# Side-chain requirements of a nanobody against a YdhG-like protein

The target was a YdhG-like domain-containing protein from Eubacteriales: MKEQIKEQINSYSVEVVDMFEHLRQLLFDSAPCEPEEKLWAKLPSYYVGKSFVRLIPFKDHINIEAQAALSHKEELTGYKFTPKGMLQIYFRQDIPSEILKRIFAETLAG

The starting binder was a nanobody (VHH): QLQLQESGPGLVKPSETLSLTCTVSGGSIDSDDFYWSWIRQPPGKGLEWIGHIYEWGITNYNPSLENRVTISVDTSKNQFSLKLSSVTAADTAVYYCARGDIEDFDKQDFDYRGQGTLVTVSS

Structure prediction before any mutation:
Amino acid sequence: MKEQIKEQINSYSVEVVDMFEHLRQLLFDSAPCEPEEKLWAKLPSYYVGKSFVRLIPFKDHINIEAQAALSHKEELTGYKFTPKGMLQIYFRQDIPSEILKRIFAETLAG
Amino acid sequence: QLQLQESGPGLVKPSETLSLTCTVSGGSIDSDDFYWSWIRQPPGKGLEWIGHIYEWGITNYNPSLENRVTISVDTSKNQFSLKLSSVTAADTAVYYCARGDIEDFDKQDFDYRGQGTLVTVSS
Repeated sequence: MKEQIKEQINSYSVEVVDMFEHLRQLLFDSAPCEPEEKLWAKLPSYYVGKSFVRLIPFKDHINIEAQAALSHKEELTGYKFTPKGMLQIYFRQDIPSEILKRIFAETLAG
Repeated sequence: QLQLQESGPGLVKPSETLSLTCTVSGGSIDSDDFYWSWIRQPPGKGLEWIGHIYEWGITNYNPSLENRVTISVDTSKNQFSLKLSSVTAADTAVYYCARGDIEDFDKQDFDYRGQGTLVTVSS
């Protein structure tokens, strides 16, 4: 994990940090090749070519910006989306790992 | 409909701090999808980005200004603010507050912008 991202997320609760690391691992496991990890406008971002996923931590949830997320909305009953289509996962929710693997793979394949 | 309104002193003395507030109405500043920006236009020049803030407190500043700029948010008042310290005549400009969409950060202009307020730096 890039040092600047590690420093940013360590200001959050243990629950949010643990969830961030889990989501990051799912993302790396699902990508077609190793993503470039960087801060974009101080938002943790993961690029494969021009395709990207952002993992945006909040006090009690993480927003996932991924192009394919909204097309899986009906499989994500019980999870909220922002009006602009970012998937929200609260730290007290289960991580929907199987659907997320598909979302990350589809998003990062371009 | 969302509206943004700049407020603050129109005249600031050199070496002092310029302080502006943007009041958001017709919508909430407490949003995960947007960032809140300050931009300025010096007389006869183009727009210059000053910086932005996400409602959860993370800021990003123009590197040329970052040692003098503070942007803050008060979600309880639906407001965000700019402080620019140690001003000179070069800081005379029309200042605008604006909202941008996080998903379109690289590709689009702001979707809402205030009317702007002139701040003159003069003795």

The site on the target comprised the strand residues W40, L43, Y47, F52, R54, I56, H61, N63, E65, M86 and Q88, and the loop residues A41, K42, F58, T82, P83 and K84. Numbering runs sequentially along each chain and follows no antibody scheme. Nothing was measured experimentally; all structures and binding effects were computational predictions.

The starting nanobody could not be placed reliably on the target. Each mutant carried one substitution and was compared with the best design up to that point, called the reference.

## CDR1 and the polar patch at target N63

The first mutant changed D to E at position 32, in CDR1, and was predicted to be highly advantageous. The nanobody now adopted a defined pose, with E32 lying against target F58 and hydrogen bonding to target H61, N63 and Q88. Glutamate has the same charge as aspartate but is one methylene longer, so the likely gain was reach: the carboxylate could meet the polar patch while its stem rested on the aromatic ring. This mutant became the reference.

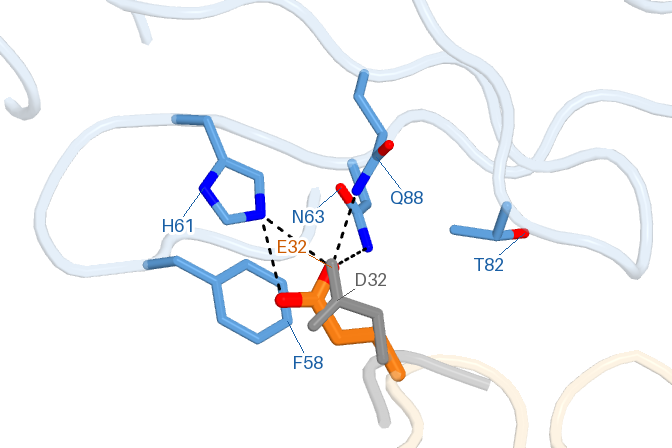
D to E at binder position 32, with the old side chain in gray, the new one in orange, and target F58, H61, N63, T82 and Q88 in blue. Here and below, any dashes link polar atoms that lie close in one sampled model; only those that persist from model to model count as bonds in the text.

## CDR2 beside target K42 and F58

Changing I to F at position 58, in CDR2, was predicted to destabilize the complex severely. Binder I58 had rested against target K42, whose long hydrocarbon stem can offer a nonpolar surface despite the charged tip. With phenylalanine there was no dependable pose, possibly because the rigid ring was too bulky for that spot.

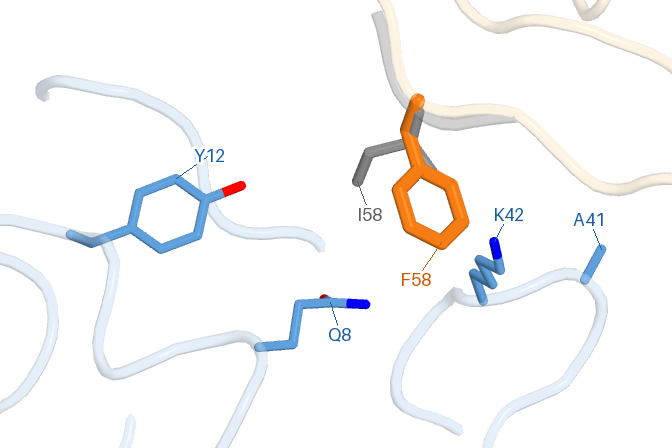
I to F at binder position 58, laid onto the reference pose, near target Q8, Y12, A41 and K42.

The substitution of I to Q at position 58 was also predicted to be very damaging, and it too left the binding mode unresolved. Glutamine is flexible and polar, so ring bulk could not explain both results. Together they suggested that the contact with target K42 suited a compact hydrophobic side chain, and the reference kept I58.

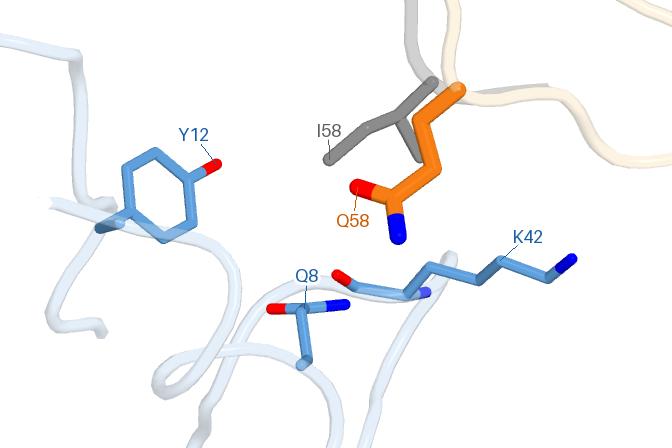
I to Q at binder position 58, with target Q8, Y12 and K42.

Going from E to S at position 55, also in CDR2, was predicted to stabilize the complex. Binder E55 had only grazed target F58, and S55 made no persistent contact with the target. Binder N60 also lost its packing against target A41, so the contacts did not explain the gain. One possibility is that serine avoided the cost of holding a long, charged side chain at the interface without a partner. S55 joined E32 in the reference.

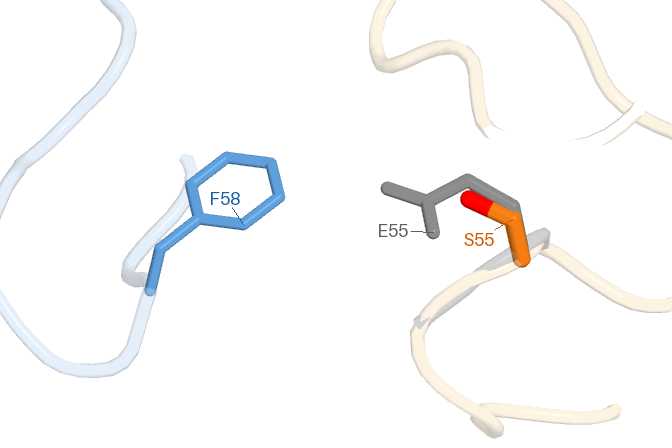
E to S at binder position 55, beside target F58.

## The patches around target N63 and W40

For E to Q at position 32, the prediction was a large destabilization. Q32 still lay against target F58 and still hydrogen bonded to target H61, N63 and Q88, and the backbone of binder T59 even gained a hydrogen bond to target K42. Since glutamine is nearly the same shape as glutamate, the missing charge was the probable cause. A carboxylate is generally a stronger hydrogen-bond acceptor than an amide, so identical partners need not mean equal interactions. E32 stayed.

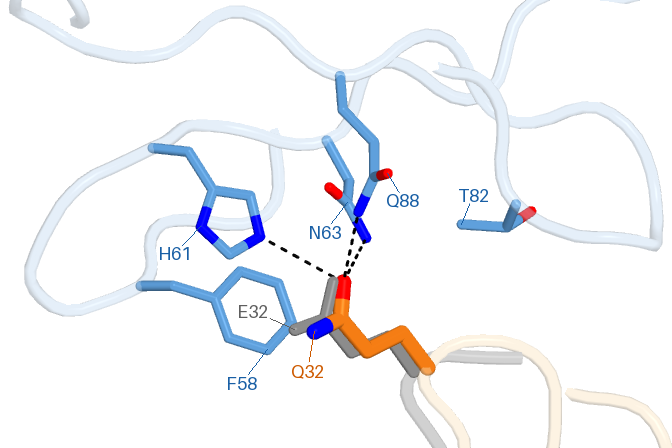
E to Q at binder position 32, among target F58, H61, N63, T82 and Q88.

In CDR3, changing F to L at position 105 was predicted to stabilize the complex greatly. Both side chains sat against target W40 and A41, and the differences appeared elsewhere. Binder T59 gained a backbone hydrogen bond to target K42, while binder N60 settled against target A41 and hydrogen bonded to its backbone. Binder W56 lost contact with target I56, and binder E103 no longer sat close to the like charge of target E65.

The smaller aliphatic side chain may have let CDR2 seat better on the target loop carrying A41 and K42. The reference now held E32, S55 and L105.

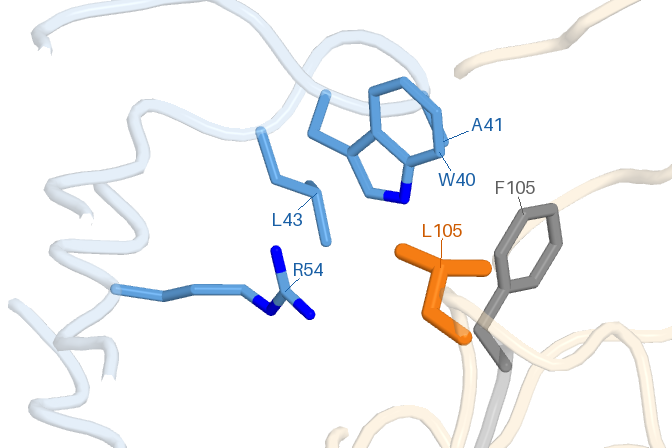
F to L at binder position 105, with target W40, A41, L43 and R54.

## The target's K84 loop and the surface around L43 and M86

A change of D to N at position 33, in CDR1, was predicted to be strongly damaging. Binder D33 had nestled against target T82 and K84, hydrogen bonding to T82 and to the backbone of K84. N33 kept the bond to T82 and the packing with K84, but lost the backbone bond and the packing with T82. Binder E103 also moved back toward target E65. This loop seemed to favor a carboxylate, which can accept hydrogen bonds at either oxygen and complements a nearby lysine.

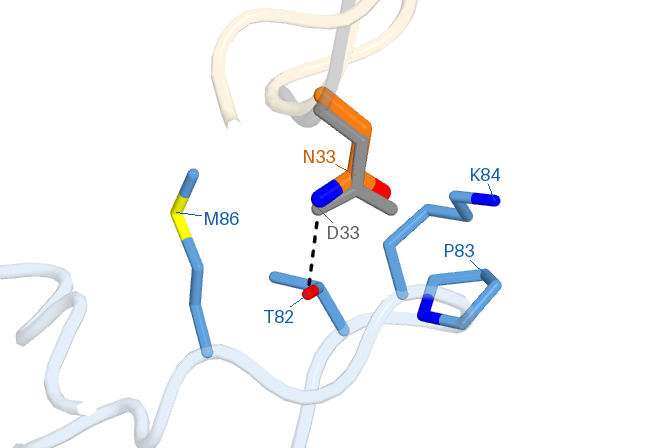
D to N at binder position 33, beside target T82, P83, K84 and M86.

The mutant with Y to H at position 54, in CDR2, was predicted to form a far less stable complex. Binder Y54 had both covered target L43 and hydrogen bonded to the backbone of target A41, whereas the histidine mutant had no well-defined placement. Histidine is shorter and more polar, and presumably could not supply the same combination of packing surface and reach. Y54 was retained.

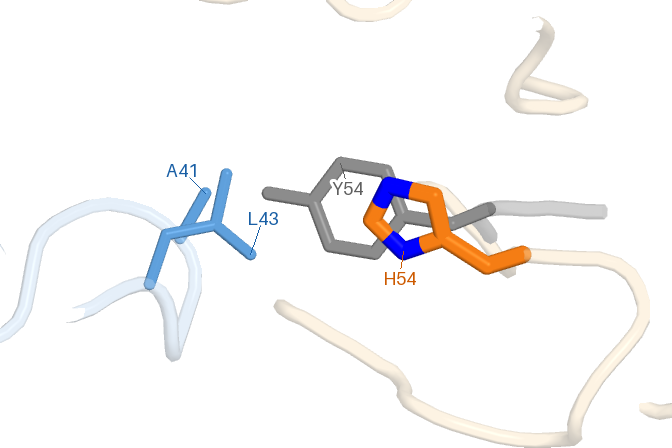
Y to H at binder position 54, with target A41 and L43.

Substituting I to R at position 102, in CDR3, was predicted to do severe damage. Binder I102 had made a hydrophobic contact with target M86, and with arginine the nanobody could no longer be positioned with confidence. A long, charged side chain is costly to remove from water and was probably a poor match for the methionine. Nearby target R54 may have added repulsion.

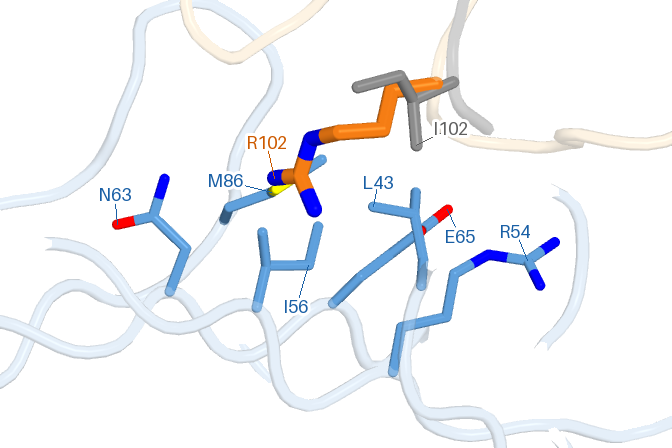
I to R at binder position 102, laid onto the reference pose, among target L43, R54, I56, N63, E65 and M86.

Back in CDR1, D to K at position 33 was predicted to be heavily destabilizing. In place of the aspartate's hold on target T82 and K84, no credible pose emerged. Lysine reversed the charge next to target K84, added length and removed the side chain's ability to accept hydrogen bonds. Any of these could have contributed, although asparagine had shown that a large predicted loss did not require charge reversal.

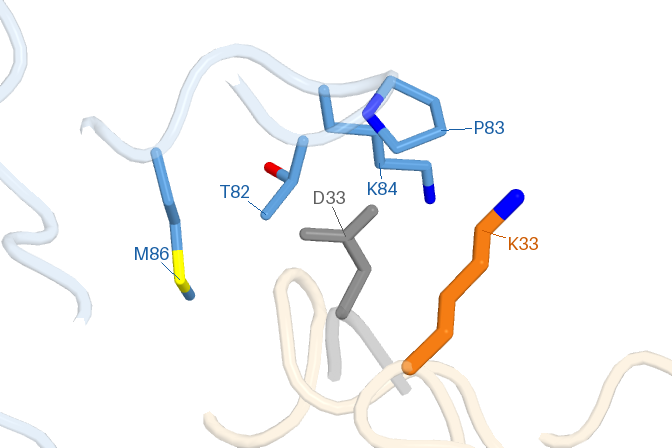
D to K at binder position 33, with target T82, P83, K84 and M86.

With D to Q at position 33, the predicted damage was again large. Like asparagine, Q33 hydrogen bonded to target T82 and touched target K84 but missed the K84 backbone. Elsewhere, binder D101 gained packing with target K84, binder E103 pressed against the similarly charged target E65, and binder D106 lost its packing with target Y47. Amides of both lengths had now fared poorly, which supported a need for the carboxylate.

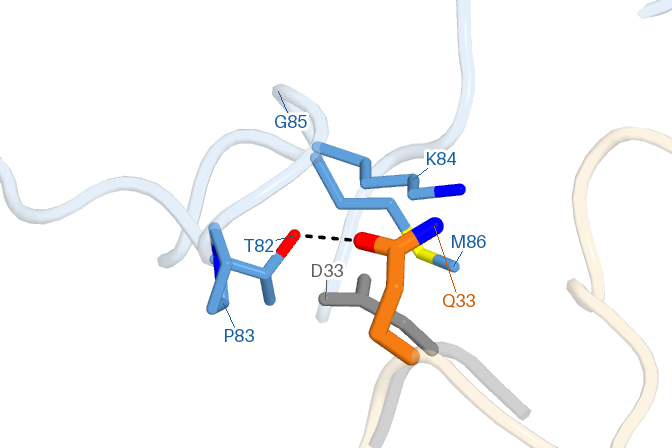
D to Q at binder position 33, alongside target T82, P83, K84, G85 and M86.

## CDR3 from target M86 to W40

Changing I to N at position 102 was predicted to destabilize the complex markedly. Where isoleucine had leaned on target M86, N102 only brushed target W40, E65 and M86. The effect spread along the loop, as binder D106 lost its salt bridge with target R54 and both its hydrogen bond and its packing with target Y47. Taken with the arginine result, this suggested that a hydrophobic residue at 102 anchored CDR3 and helped position its polar contacts. I102 remained in the reference.

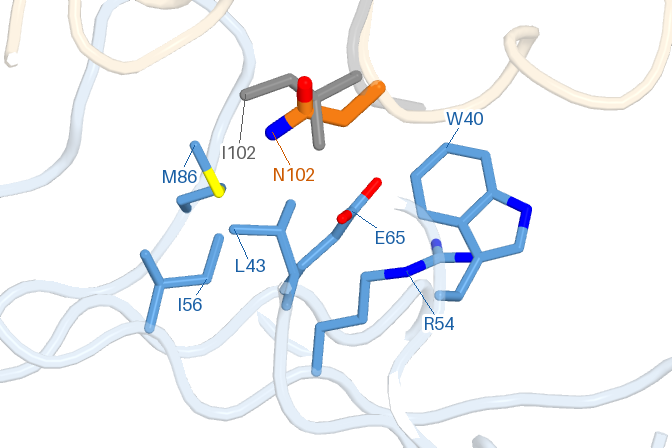
I to N at binder position 102, among target W40, L43, R54, I56, E65 and M86.

Next door, E to N at position 103 was predicted to be tolerated, with no clear gain or loss. Binder E103 had made only glancing contact with target F52, E65 and K84. N103 lay against target E65 and hydrogen bonded to the backbone of target K84. Removing an acid near another acid and adding a hydrogen bond might look attractive, but such a bond may merely replace one to water. The substitution was not carried forward.

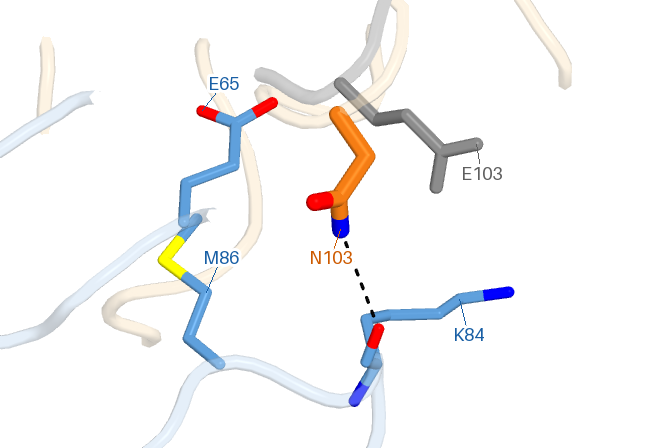
E to N at binder position 103, near target E65, K84 and M86.

The change of L to I at position 105 was predicted to be essentially neutral. I105 kept the contact with target A41 but not the one with target W40. Meanwhile the backbone of binder I102 gained a hydrogen bond to target R54, and binder E103 approached target E65. These shifts may have offset each other. Either aliphatic isomer appeared to suit the position better than phenylalanine, and the reference kept leucine.

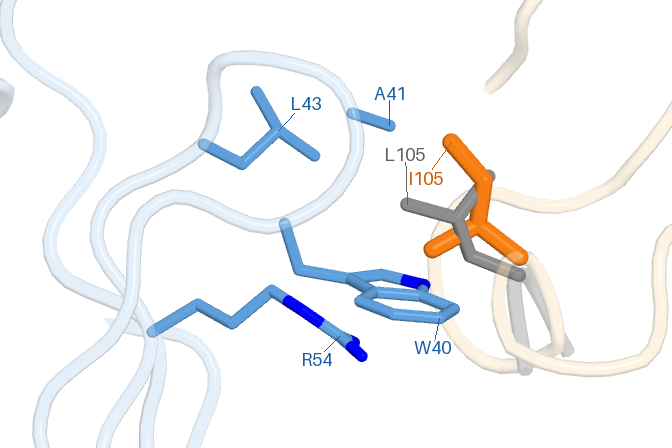
L to I at binder position 105, with target W40, A41, L43 and R54.

## Around target F58, A41 and R54

In CDR2, W to I at position 56 was predicted to be severely damaging. Binder W56 had rested against target F58, and the isoleucine mutant had no reliable placement on the target. Hydrophobic character alone was apparently not enough. The broad indole ring probably offered the phenylalanine a surface that a short, branched side chain could not match, and W56 stayed.

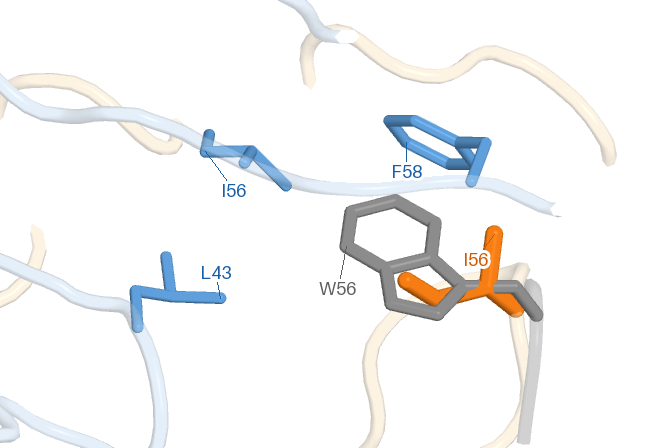
W to I at binder position 56, laid onto the reference pose, near target L43, I56 and F58.

In the same loop, H to M at position 52 was predicted to leave stability about the same. Binder H52 had scarcely reached target A41. M52 made a fuller contact with it, but binder N60 lost its hydrogen bond to the backbone of that same alanine. This looked like an even trade of a polar contact for a nonpolar one, and H52 was kept.

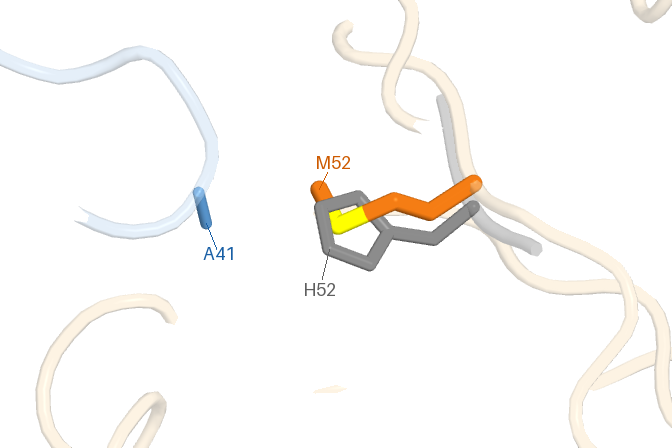
H to M at binder position 52, beside target A41.

Changing D to F at position 106, in CDR3, was predicted to destabilize the complex. Binder D106 had touched and hydrogen bonded to both target W40 and Y47, and had formed a salt bridge with target R54. F106 retained only the packing against W40. Although aromatic residues lined this part of the target, their polar groups and the arginine seemed to call for a charged acceptor more than another ring. The reference kept D106.

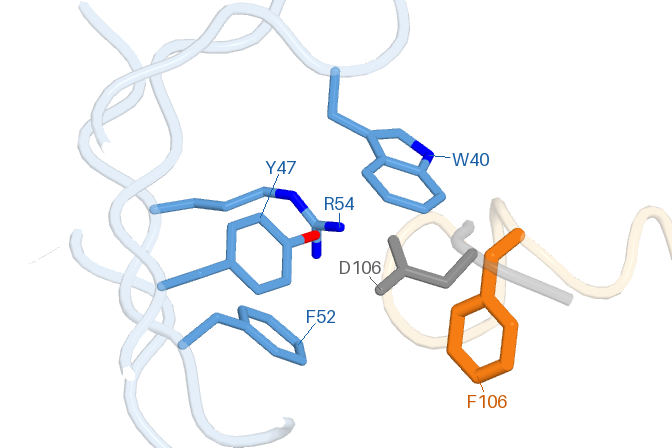
D to F at binder position 106, among target W40, Y47, F52 and R54.

## CDR1 at target N63 and T82

The substitution of E to H at position 32 was predicted to be damaging. H32 still lay against target F58 and hydrogen bonded to target N63, but the glutamate's bonds to target H61 and Q88 were gone. A mostly neutral imidazole probably could not replace a carboxylate on a flexible stem. Alongside aspartate and glutamine, this result pointed to a need for both length and negative charge.

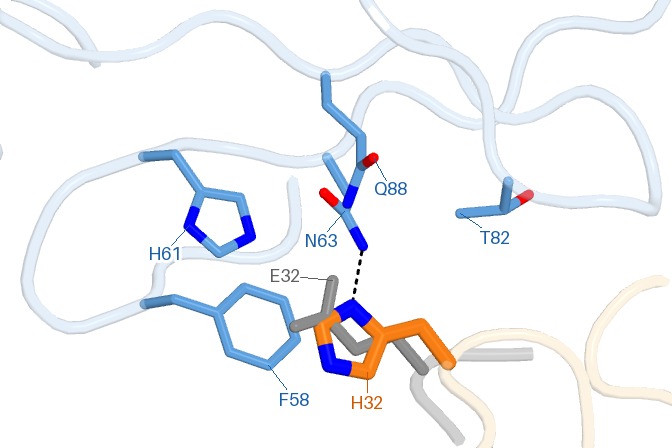
E to H at binder position 32, with target F58, H61, N63, T82 and Q88.

For D to G at position 33, the predicted loss of stability was large. The contacts with target T82 and K84 disappeared, G33 only skimmed target F58, and the nanobody shifted on the target. Binder E32 lost its hydrogen bonds to target N63 and Q88, and binder F34 came away from target K84. The aspartate thus seemed to help hold its CDR1 neighbors in place, though glycine's backbone flexibility may also have contributed. The reference was unchanged.

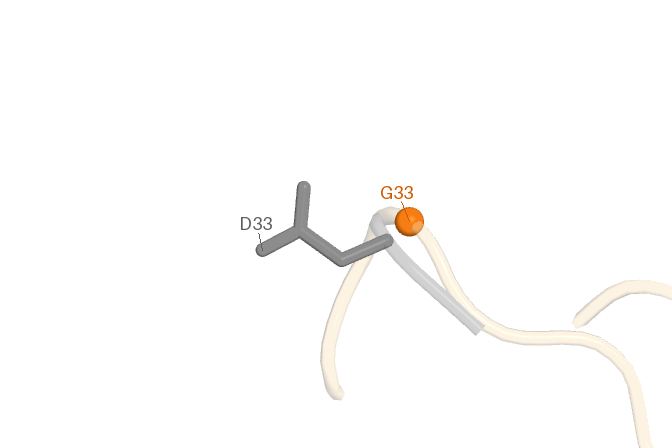
D to G at binder position 33, with the reference binder laid onto the mutant's pose and no target residue near enough to be drawn.

## The whole interface

The best design overall combined D to E at position 32, E to S at position 55 and F to L at position 105. It had a confidently modelled interface and was predicted to form a far more stable complex than the starting nanobody.

Its sequence was: QLQLQESGPGLVKPSETLSLTCTVSGGSIDSEDFYWSWIRQPPGKGLEWIGHIYSWGITNYNPSLENRVTISVDTSKNQFSLKLSSVTAADTAVYYCARGDIEDLDKQDFDYRGQGTLVTVSS

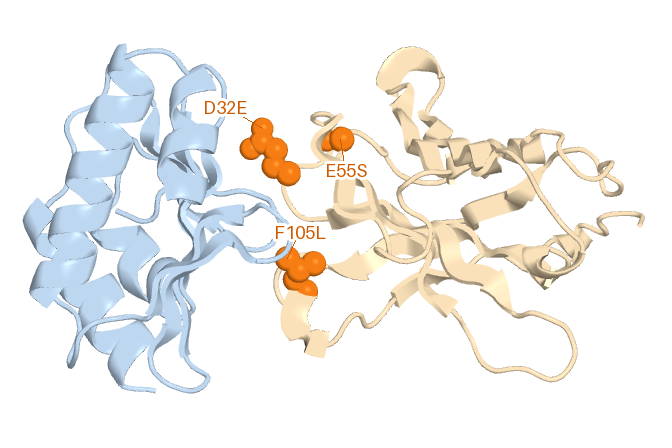
The whole final complex, with the target in pale blue, the binder in pale orange, and the substituted binder side chains E32, S55 and L105 as orange spheres.

The predictions favored acidic side chains at three binder positions: glutamate at 32 for target H61, N63 and Q88, aspartate at 33 for target T82 and K84, and aspartate at 106 for target W40, Y47 and R54. They also favored large aromatics in CDR2, with Y54 on target L43 and W56 on target F58. Aliphatic residues did best elsewhere: I58 against target K42, I102 against target M86, and leucine or isoleucine at 105 beside target A41.

Serine was preferred to glutamate at binder position 55, while 52 and 103 each tolerated the one alternative tried. Binder F34 and D101 engaged target K84, and binder T59 and N60 held the target's A41 and K42 loop, but these positions were not varied.

The changes to avoid, according to the predictions, were removing the charge at 32, 33 or 106, shortening 32, shrinking the aromatics at 54 or 56, making 58 or 102 polar, and placing phenylalanine at 58 or 105.